An exposed strand edge beside a helix poses a double chemical problem for a binder. The strand offers backbone groups that need hydrogen-bond partners once water is displaced, while the neighboring surface mixes greasy side chains with polar and charged ones. Such a site was the subject here, on a NIPSNAP domain-containing protein from Pseudoxanthomonas. Every structure and outcome below reflects a computed view of the interface, and none came from an experiment.

Target sequence: MTITARFTYRIQPGRMDEFVAKLKAAADARFNSAVMPQAFRFYVDALPGQDADIVILDIDYASLADFGARTDFEQNNPEWAALWGPQPDAPEQLLGVDILKSINPFA

Starting minibinder, 73 residues: SEELDEEDEEAARLLKDEYKAKIEADEDVKSFRIHFKSEEEYRLFLKILHTLIKKYGDDDEKIIAALKRILND

The two are predicted to dock like this:
């Protein structure tokens, strides 16, 4: 595991179930590609303090090349765009993206 | 640069000069981080990344080095 893409969202009040449904729809086999993420982690209430409407989605990839291959598939898939593309009434607002390279300092 | 066409050069300029995107690296732990504050910045980055992958394939070290040249000088 070498690359994590971390998506930070604000979820509109009362619309968490709708966002979770989008995440489940995105996991459907119709969106499988030659290169798949290695793992997903979704955190609600993961941050300290009063930010209950802030959520984090971490997606792991074996490499930057794999991350790029998967995101290229996503950008060229009309059904993916219909699900995640800009929508005025989306339940989520993207606040930021972090691309991180992980290391194992204990190996 | 020779790595990017005209559209990619404009994306790189926006990321570097307008959005101030940078690769933050820590040589002691051999890690790096790139942060985007908006979907527009992220999409510009993906455009550049996809071009670099076409050139360098699965060579992450060359891709990272190219990103550093493009974004950090």
């Amino acid at each position: 595991m070498t690359i994590t893409a971390r998506f930070t969202y604000r979820i509109q009040p009362g619309r968490m179930d709708e966002f979770v449904a989008k995440l489940k729809a995105a996991a459907d086999a119709r969106f499988n590609s030659a290169v798949m993420p290695q793992a997903f982690r979704f955190y609600v209430d993961a941050l300290p303090g009063q930010d209950a409407d802030i959520v984090i989605l971490d997606i792991d990839y074996a490499s930057l090349a794999d991350f790029g291959a998967r995101t290229d598939f996503e950008q060229n898939n009309p059904e993916w765009a219909a699900l995640w593309g800009p929508q005025p009434d989306a339940p989520e607002q993207l606040l930021g993206v972090d691309i991180l390279k992980s290391i194992n300092p204990f190996a | 640069s020779e790595e990017l066409d005209e559209e990619d050069e404009e994306a790189a300029r926006l990321l570097k000069d307008e959005y101030k995107a940078k690769i933050e690296a820590d040589e002691d732990v051999k890690s790096f981080r790139i942060h985007f504050k908006s979907e527009e910045e992220y999409r510009l980055f993906l455009k550049i990344l996809h071009t670099l992958i076409k050139k360098y394939g699965d060579d992450d070290e060359k891709i990272i080095a190219a990103l550093k040249r493009i974004l950090n000088d």

In the starting model, the binder's strand paired with the target's edge, its Phe32, Ile34 and Phe36 making backbone hydrogen bonds to target Lys101, Ile99 and Val97, respectively. The binder's second helix laid Tyr42, Leu46, Leu49, His50 and Ile53 along the target helix around Phe67 and Gly68. From the third helix, binder Asp60 and Ile64 reached target Leu64. This design served as the current lead until a variant outranked it.

The first round changed binder phenylalanine 32 to methionine, and the ranking stayed about the same. The aromatic ring had rested against target Ile3 and Lys101, whereas methionine lay against Leu64 and Lys101, with the backbone hydrogen bond intact. A flexible nonpolar side chain apparently served as well at this strand position. The mutation was not kept.

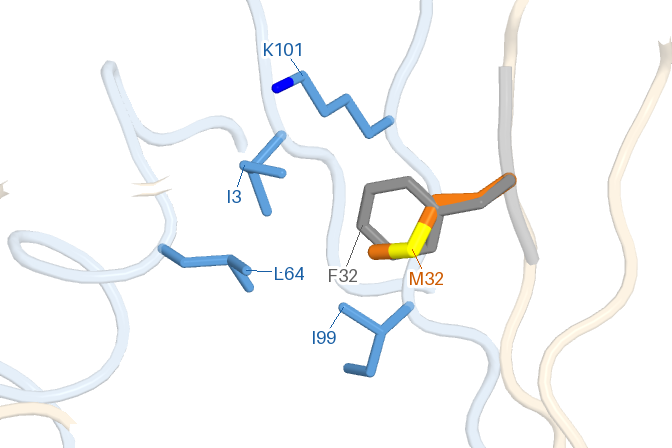
Binder phenylalanine 32 (gray, the old side chain) to methionine (orange, the new), with target Ile3, Leu64, Ile99 and Lys101 in blue. Here and below, any dashes link polar atoms that lie close in one sampled model; the text counts only contacts that most of the models share.

Round two, glutamate 39 to aspartate in the binder's second helix, was neither favored nor disfavored by the calculation. The shorter acid kept its charge but only grazed target Leu94, against which glutamate had packed. Elsewhere, binder Leu46 picked up a contact with target Gln75. The starting design remained the current lead.

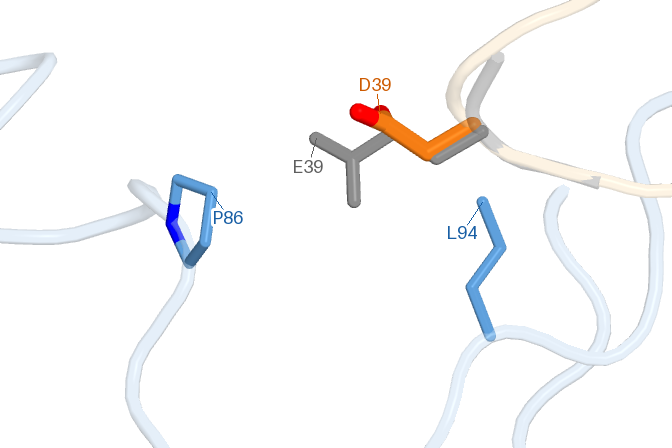
Binder glutamate 39 to aspartate, with target Pro86 and Leu94.

In round three, binder leucine 46 to histidine was predicted to impair binding. From the second helix, leucine had covered target Phe67 and Thr71. Histidine left Phe67 and hydrogen-bonded to target Thr71, Gln75 and the backbone of Gly68 and Asp72, while binder His50 lost its bonds to target Gly68 and Thr71. The newcomer probably gave up useful nonpolar packing only to compete for partners its neighbor already satisfied. It was discarded.

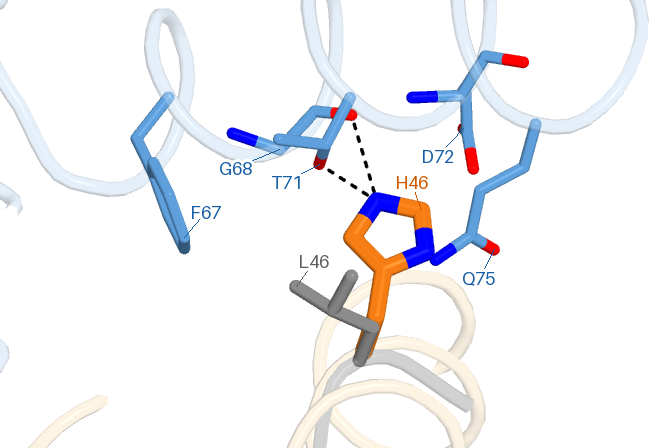
Binder leucine 46 to histidine, among target Phe67, Gly68, Thr71, Asp72 and Gln75.

Changing binder phenylalanine 45 to methionine in round four made no clear difference. In this model the ring, also on the second helix, only skimmed target Phe67 and Ile99, and methionine only skimmed Ile99. There seemed to be little direct contact to lose, and phenylalanine stayed.

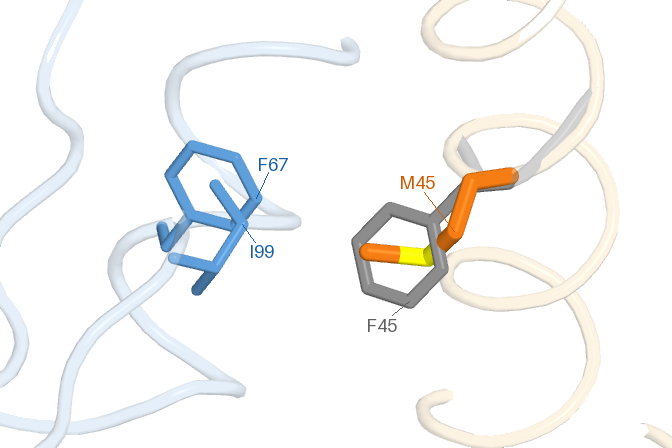
Binder phenylalanine 45 to methionine, near target Phe67 and Ile99.

Round five combined two binder mutations, histidine 50 to aspartate and aspartate 60 to valine, for a large predicted loss. His50 had hydrogen-bonded to target Thr71 and the backbone of Gly68 and Asp72, and binder Asp60 to the backbone of target Leu64 and Ala65. The variant could not be placed reliably on the target, so its contacts were unknown. An acid near target Asp72 may have been repelled, and a valine side chain cannot form hydrogen bonds, but the two effects could not be separated. Both mutations were dropped.

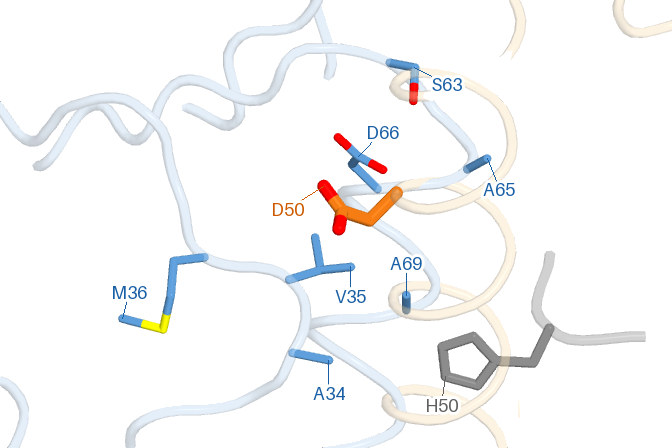
Binder histidine 50 to aspartate, with the variant superimposed on the earlier design's pose and target Ala34, Val35, Met36, Ser63, Ala65, Asp66 and Ala69 drawn.

Round six paired glutamate 24 to aspartate with valine 29 to glycine, both at binder loop positions, and the variant ranked higher. Neither acid at position 24 held a lasting contact with the target. Binder Val29 had leaned on target Ile103, whereas glycine merely brushed target Lys101. These contacts did not explain the gain. Glycine's backbone freedom may have eased the approach to the strand, but neither mutation was tested alone. Both entered the current lead.

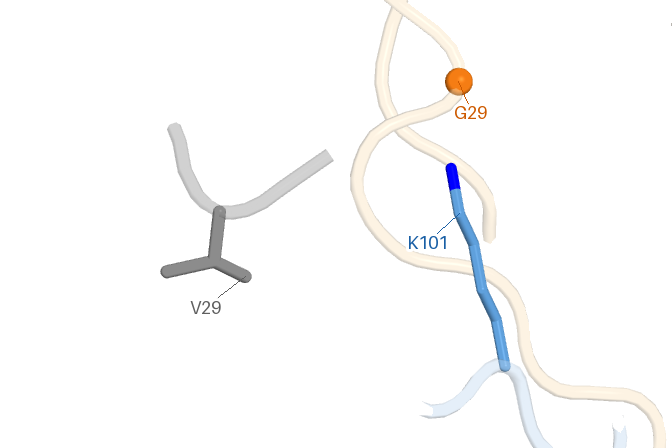
Binder valine 29 to glycine near target Lys101, with the old binder superimposed on the new pose.

Binder glycine 29 to glutamine, in round seven, left the ranking essentially level. The faint contact with target Lys101 disappeared and glutamine found no stable partner, although binder Ile34 gained packing against target Ile99. This tolerance argued against any special need for glycine's flexibility. The current lead nevertheless kept Gly29.

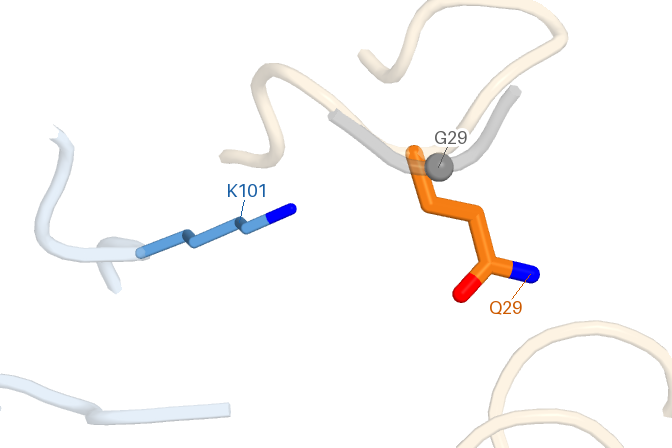
Binder glycine 29 to glutamine, with target Lys101.

Round eight took histidine 35 to tyrosine on the binder's strand, with neither a predicted gain nor a loss. Histidine had touched and hydrogen-bonded to target Asp98. The larger ring spread across target Gly96, Val97 and Asp98 without that bond, and binder Phe36 lost its packing against target Val97. The wider coverage seemed only to offset what was surrendered, so histidine remained.

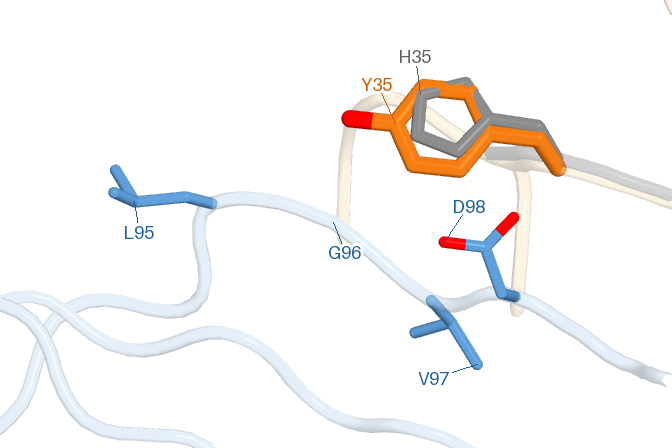
Binder histidine 35 to tyrosine, alongside target Leu95, Gly96, Val97 and Asp98.

Round nine took arginine 33 to tyrosine on the same strand and was predicted to improve binding. Arginine had formed a salt bridge with target Asp98 and lain against Leu100. Tyrosine hydrogen-bonded to Asp98 and packed against both residues. The pairing around it also tightened: binder Ile34 and Phe36 gained contact with target Ile99, and binder His35 bonded to the backbone of target Val97. Exposed salt bridges often contribute little because water competes for both charges, so a stiff ring with a polar tip plausibly suited this mixed patch better. Tyr33 was carried forward.

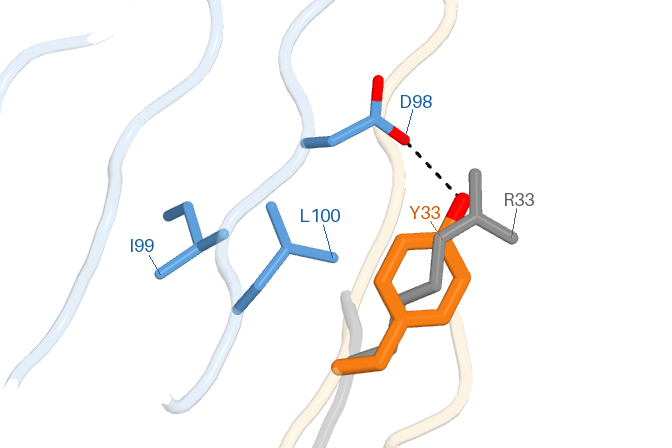
Binder arginine 33 to tyrosine, facing target Asp98, Ile99 and Leu100.

In round ten, binder phenylalanine 45 to leucine was strongly disfavored by the calculation. By now the ring sat against target Ile99, which leucine scarcely reached. The neighboring strand contacts gained in round nine vanished, although binder Ile63 and Ile64 gained packing against target Leu64. The ring may have braced the binder's helix against the paired strands. Methionine had been tolerated, perhaps because its longer, unbranched chain filled the space better than leucine, or because the earlier design relied less on this position. Phe45 was retained.

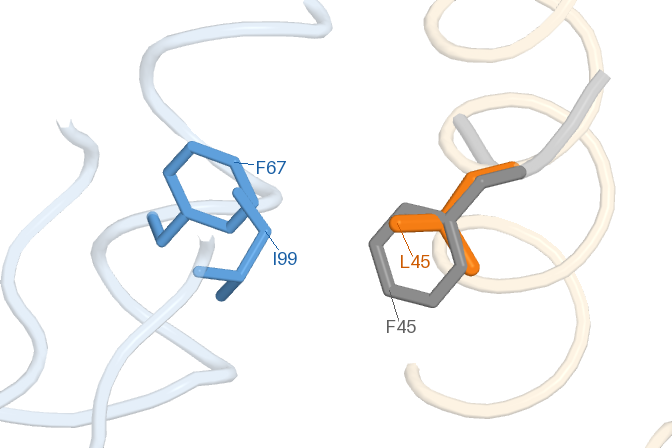
Binder phenylalanine 45 to leucine, near target Phe67 and Ile99.

In round eleven, binder phenylalanine 36 to leucine brought a predicted gain. Leucine preserved both the backbone hydrogen bond and the packing with target Val97 but no longer reached Ile99, and binder His35 lost its bond to the target backbone. A shorter set of contacts did not account for the higher rank, though a smaller side chain may have fitted this end of the strand with less strain. Leu36 joined the current lead. The same substitution had thus produced opposite outcomes in different surroundings.

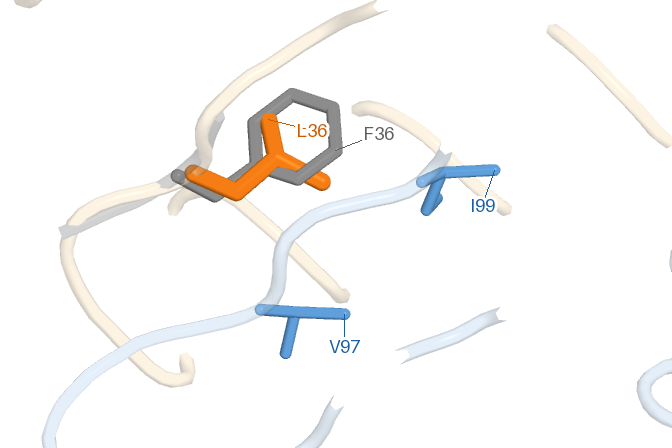
Binder phenylalanine 36 to leucine, beside target Val97 and Ile99.

The twelfth round, lysine 30 to glutamate in the binder's loop, came out about even. Either residue made a backbone hydrogen bond to target Lys101. Because that bond did not use the binder's side chain, reversing the charge presumably mattered little, even near a target lysine. The current lead was unchanged.

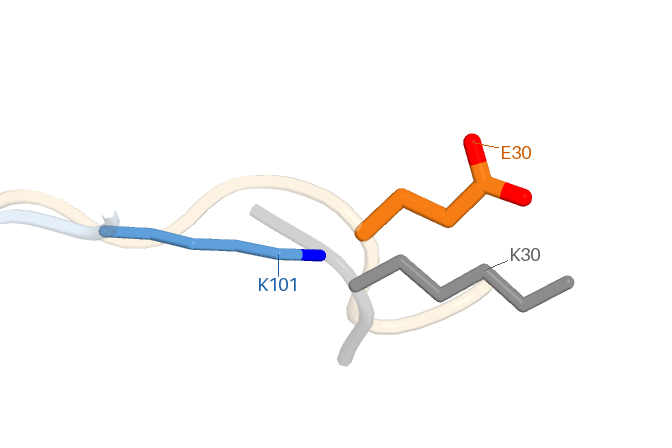
Binder lysine 30 to glutamate, with target Lys101.

Round thirteen changed binder tyrosine 33 to arginine and histidine 50 to asparagine, and the pair ranked lower. Arginine still lay against target Leu100 but did not engage Asp98. Asparagine only brushed target Gly68, Asp72 and Gln75, reproducing none of histidine's hydrogen bonds. Binder Leu49, Asp60 and Ile64 also lost contacts with target Gly68, Ala65 and Met1, respectively. Undoing round nine probably cost something, and the looser helical contact may have added to it, but the shares were unknown. Neither mutation was kept.

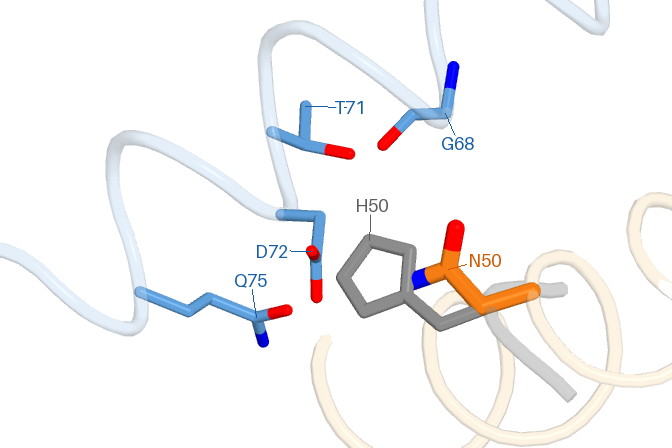
Binder histidine 50 to asparagine, with target Gly68, Thr71, Asp72 and Gln75.

Binder phenylalanine 32 to leucine and tyrosine 33 to tryptophan came together in round fourteen and hardly moved the ranking. Position 32 exchanged its packing against target Leu64 and Ile99 for Met1 and Lys101, keeping its backbone bond. Tryptophan, another ring with a hydrogen-bond donor, reproduced tyrosine's contacts with target Asp98 and Leu100. Binder Lys30 lost its bond to target Lys101, and binder Asp60 its contact with target Met1. Similar chemistry apparently sufficed, but the pair was not adopted.

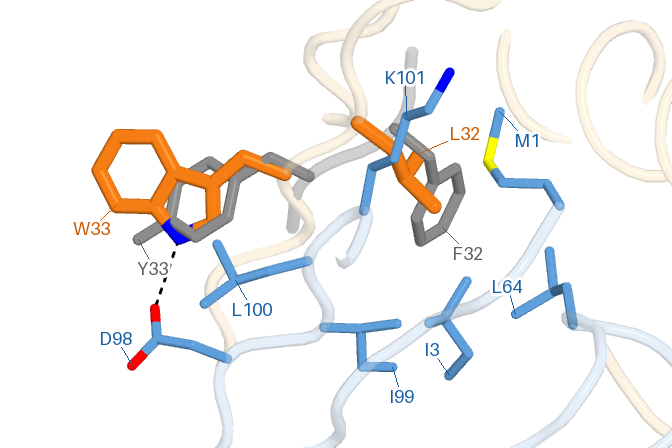
Binder phenylalanine 32 to leucine and tyrosine 33 to tryptophan, with target Met1, Ile3, Leu64 and Asp98 through Lys101.

Serine 31 to threonine, the binder mutation of round fifteen, was neutral in the calculation. Both loop residues made only glancing contact with target Lys101, so the added methyl group seemingly found nothing to cover. Serine stayed.

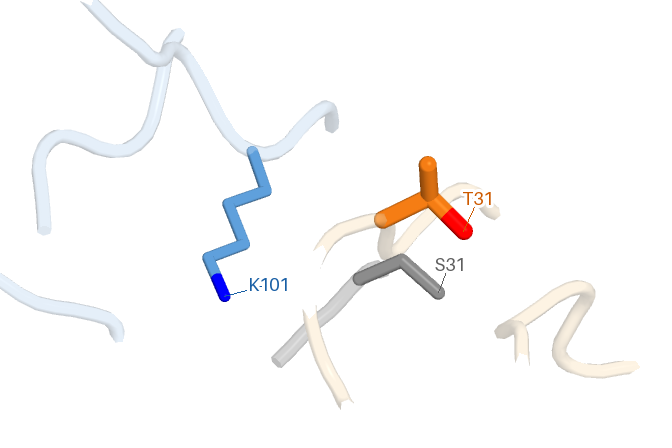
Binder serine 31 to threonine, near target Lys101.

Round sixteen changed aspartate 60 to histidine in the binder's third helix, leaving predicted binding much as before. Aspartate had touched target Met1, Ser63 and Leu64 and bonded to the backbone of Leu64 and Ala65; histidine kept only the packing against Leu64. Binder Phe32 gained target Ile3 and Leu100, while binder Ile34, His35 and Leu49 lost some packing. The aspartate's bonds therefore looked dispensable, which cast more suspicion on position 50 in round five without clearing valine. The current lead kept Asp60.

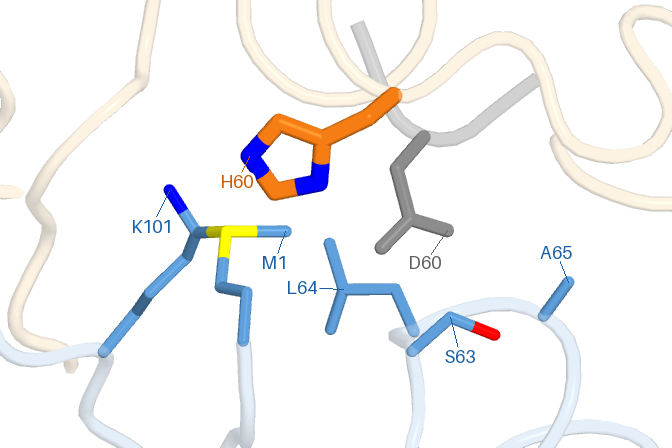
Binder aspartate 60 to histidine, with target Met1, Ser63, Leu64, Ala65 and Lys101.

With binder leucine 14 to isoleucine, round seventeen ranked alongside the current lead. This position lay in the first helix, and neither isomer made persistent contact with the target. The swap offered the interface nothing evident and was set aside.

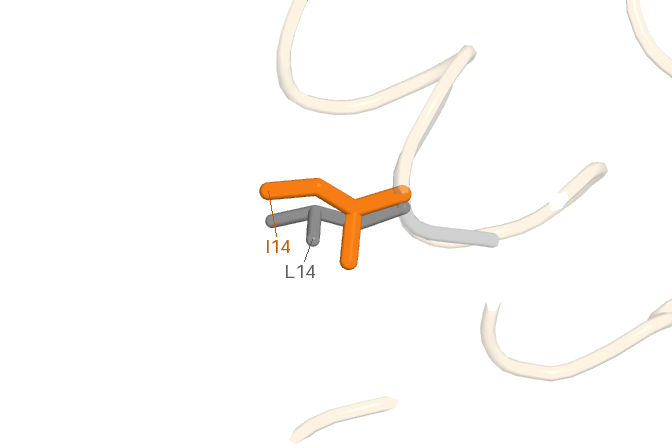
Binder leucine 14 to isoleucine, with no target residue near enough to draw.

Round eighteen joined binder phenylalanine 32 to glutamate with histidine 50 to asparagine and was predicted to diminish binding sharply. Glutamate lost both the packing against target Leu64 and Ile99 and the backbone bond to Lys101, while asparagine again only skimmed the target helix. Binder Lys30 lost its bond to target Lys101, and binder Tyr33 let go of target Asp98. Burying a charge among nonpolar groups is costly and may have peeled this end of the strand away, although glutamate was never tested alone. Both mutations were rejected.

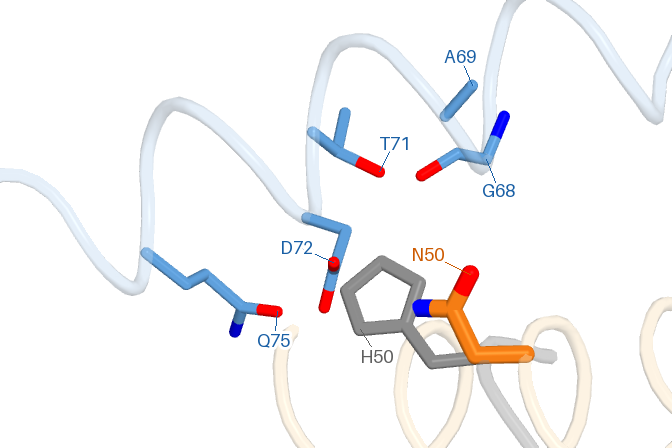
Binder histidine 50 to asparagine, with target Gly68, Ala69, Thr71, Asp72 and Gln75.

Round nineteen repeated binder glutamate 39 to aspartate, and again the ranking held steady. This time both acids packed against target Leu94, and binder Ile63 gained contact with target Leu64. Side-chain length here seemed unimportant on either background, and glutamate remained.

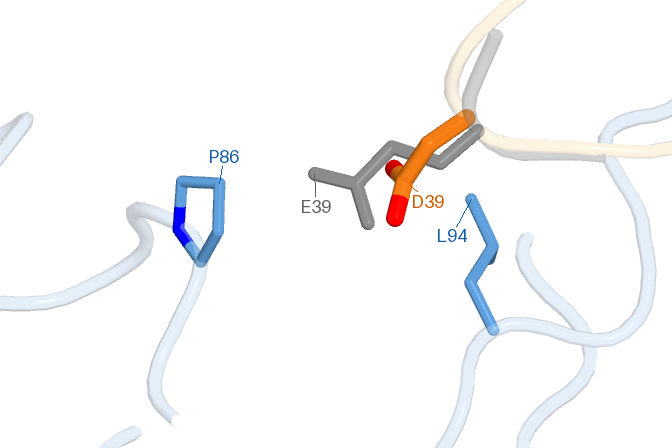
Binder glutamate 39 to aspartate, beside target Pro86 and Leu94.

The best design overall was the one from round eleven, carrying glutamate 24 to aspartate, valine 29 to glycine, arginine 33 to tyrosine and phenylalanine 36 to leucine. It ranked far higher than the start, and its interface was predicted with confidence.

Final binder sequence: SEELDEEDEEAARLLKDEYKAKIDADEDGKSFYIHLKSEEEYRLFLKILHTLIKKYGDDDEKIIAALKRILND

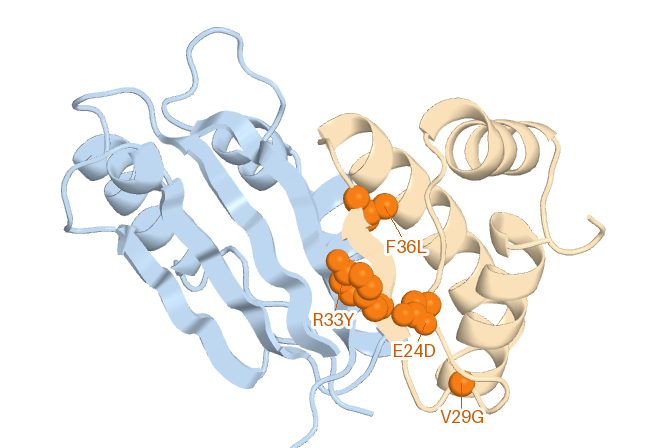
The whole final complex, with the target in pale blue, the binder in pale orange and the side chains that differ from the start as orange spheres.

Taken together, the predictions favored a binder whose strand paired through positions 32, 34 and 36 with target Lys101, Ile99 and Val97, with nonpolar side chains at all three. Binder position 32 accepted phenylalanine, methionine or, alongside Trp33, leucine, and position 36 did better with leucine than phenylalanine. Position 33 suited an aromatic ring able to hydrogen-bond to target Asp98 while covering Leu100, and binder position 35 took histidine or tyrosine.

Along the binder's second helix, the favored design kept Phe45 against target Ile99, nonpolar Leu46 over target Phe67, and His50 bonded to target Gly68, Thr71 and Asp72. Binder Tyr42, Leu49 and Ile53 completed that face but, like Ile34, were never varied. Binder positions 14, 30, 31 and 39 were indifferent to the mutations tried, and position 60 tolerated histidine. The predictions argued against histidine at binder position 46 and leucine at 45 and, on the less certain evidence of paired mutations, against an acid at 32 or replacing His50 with aspartate or asparagine.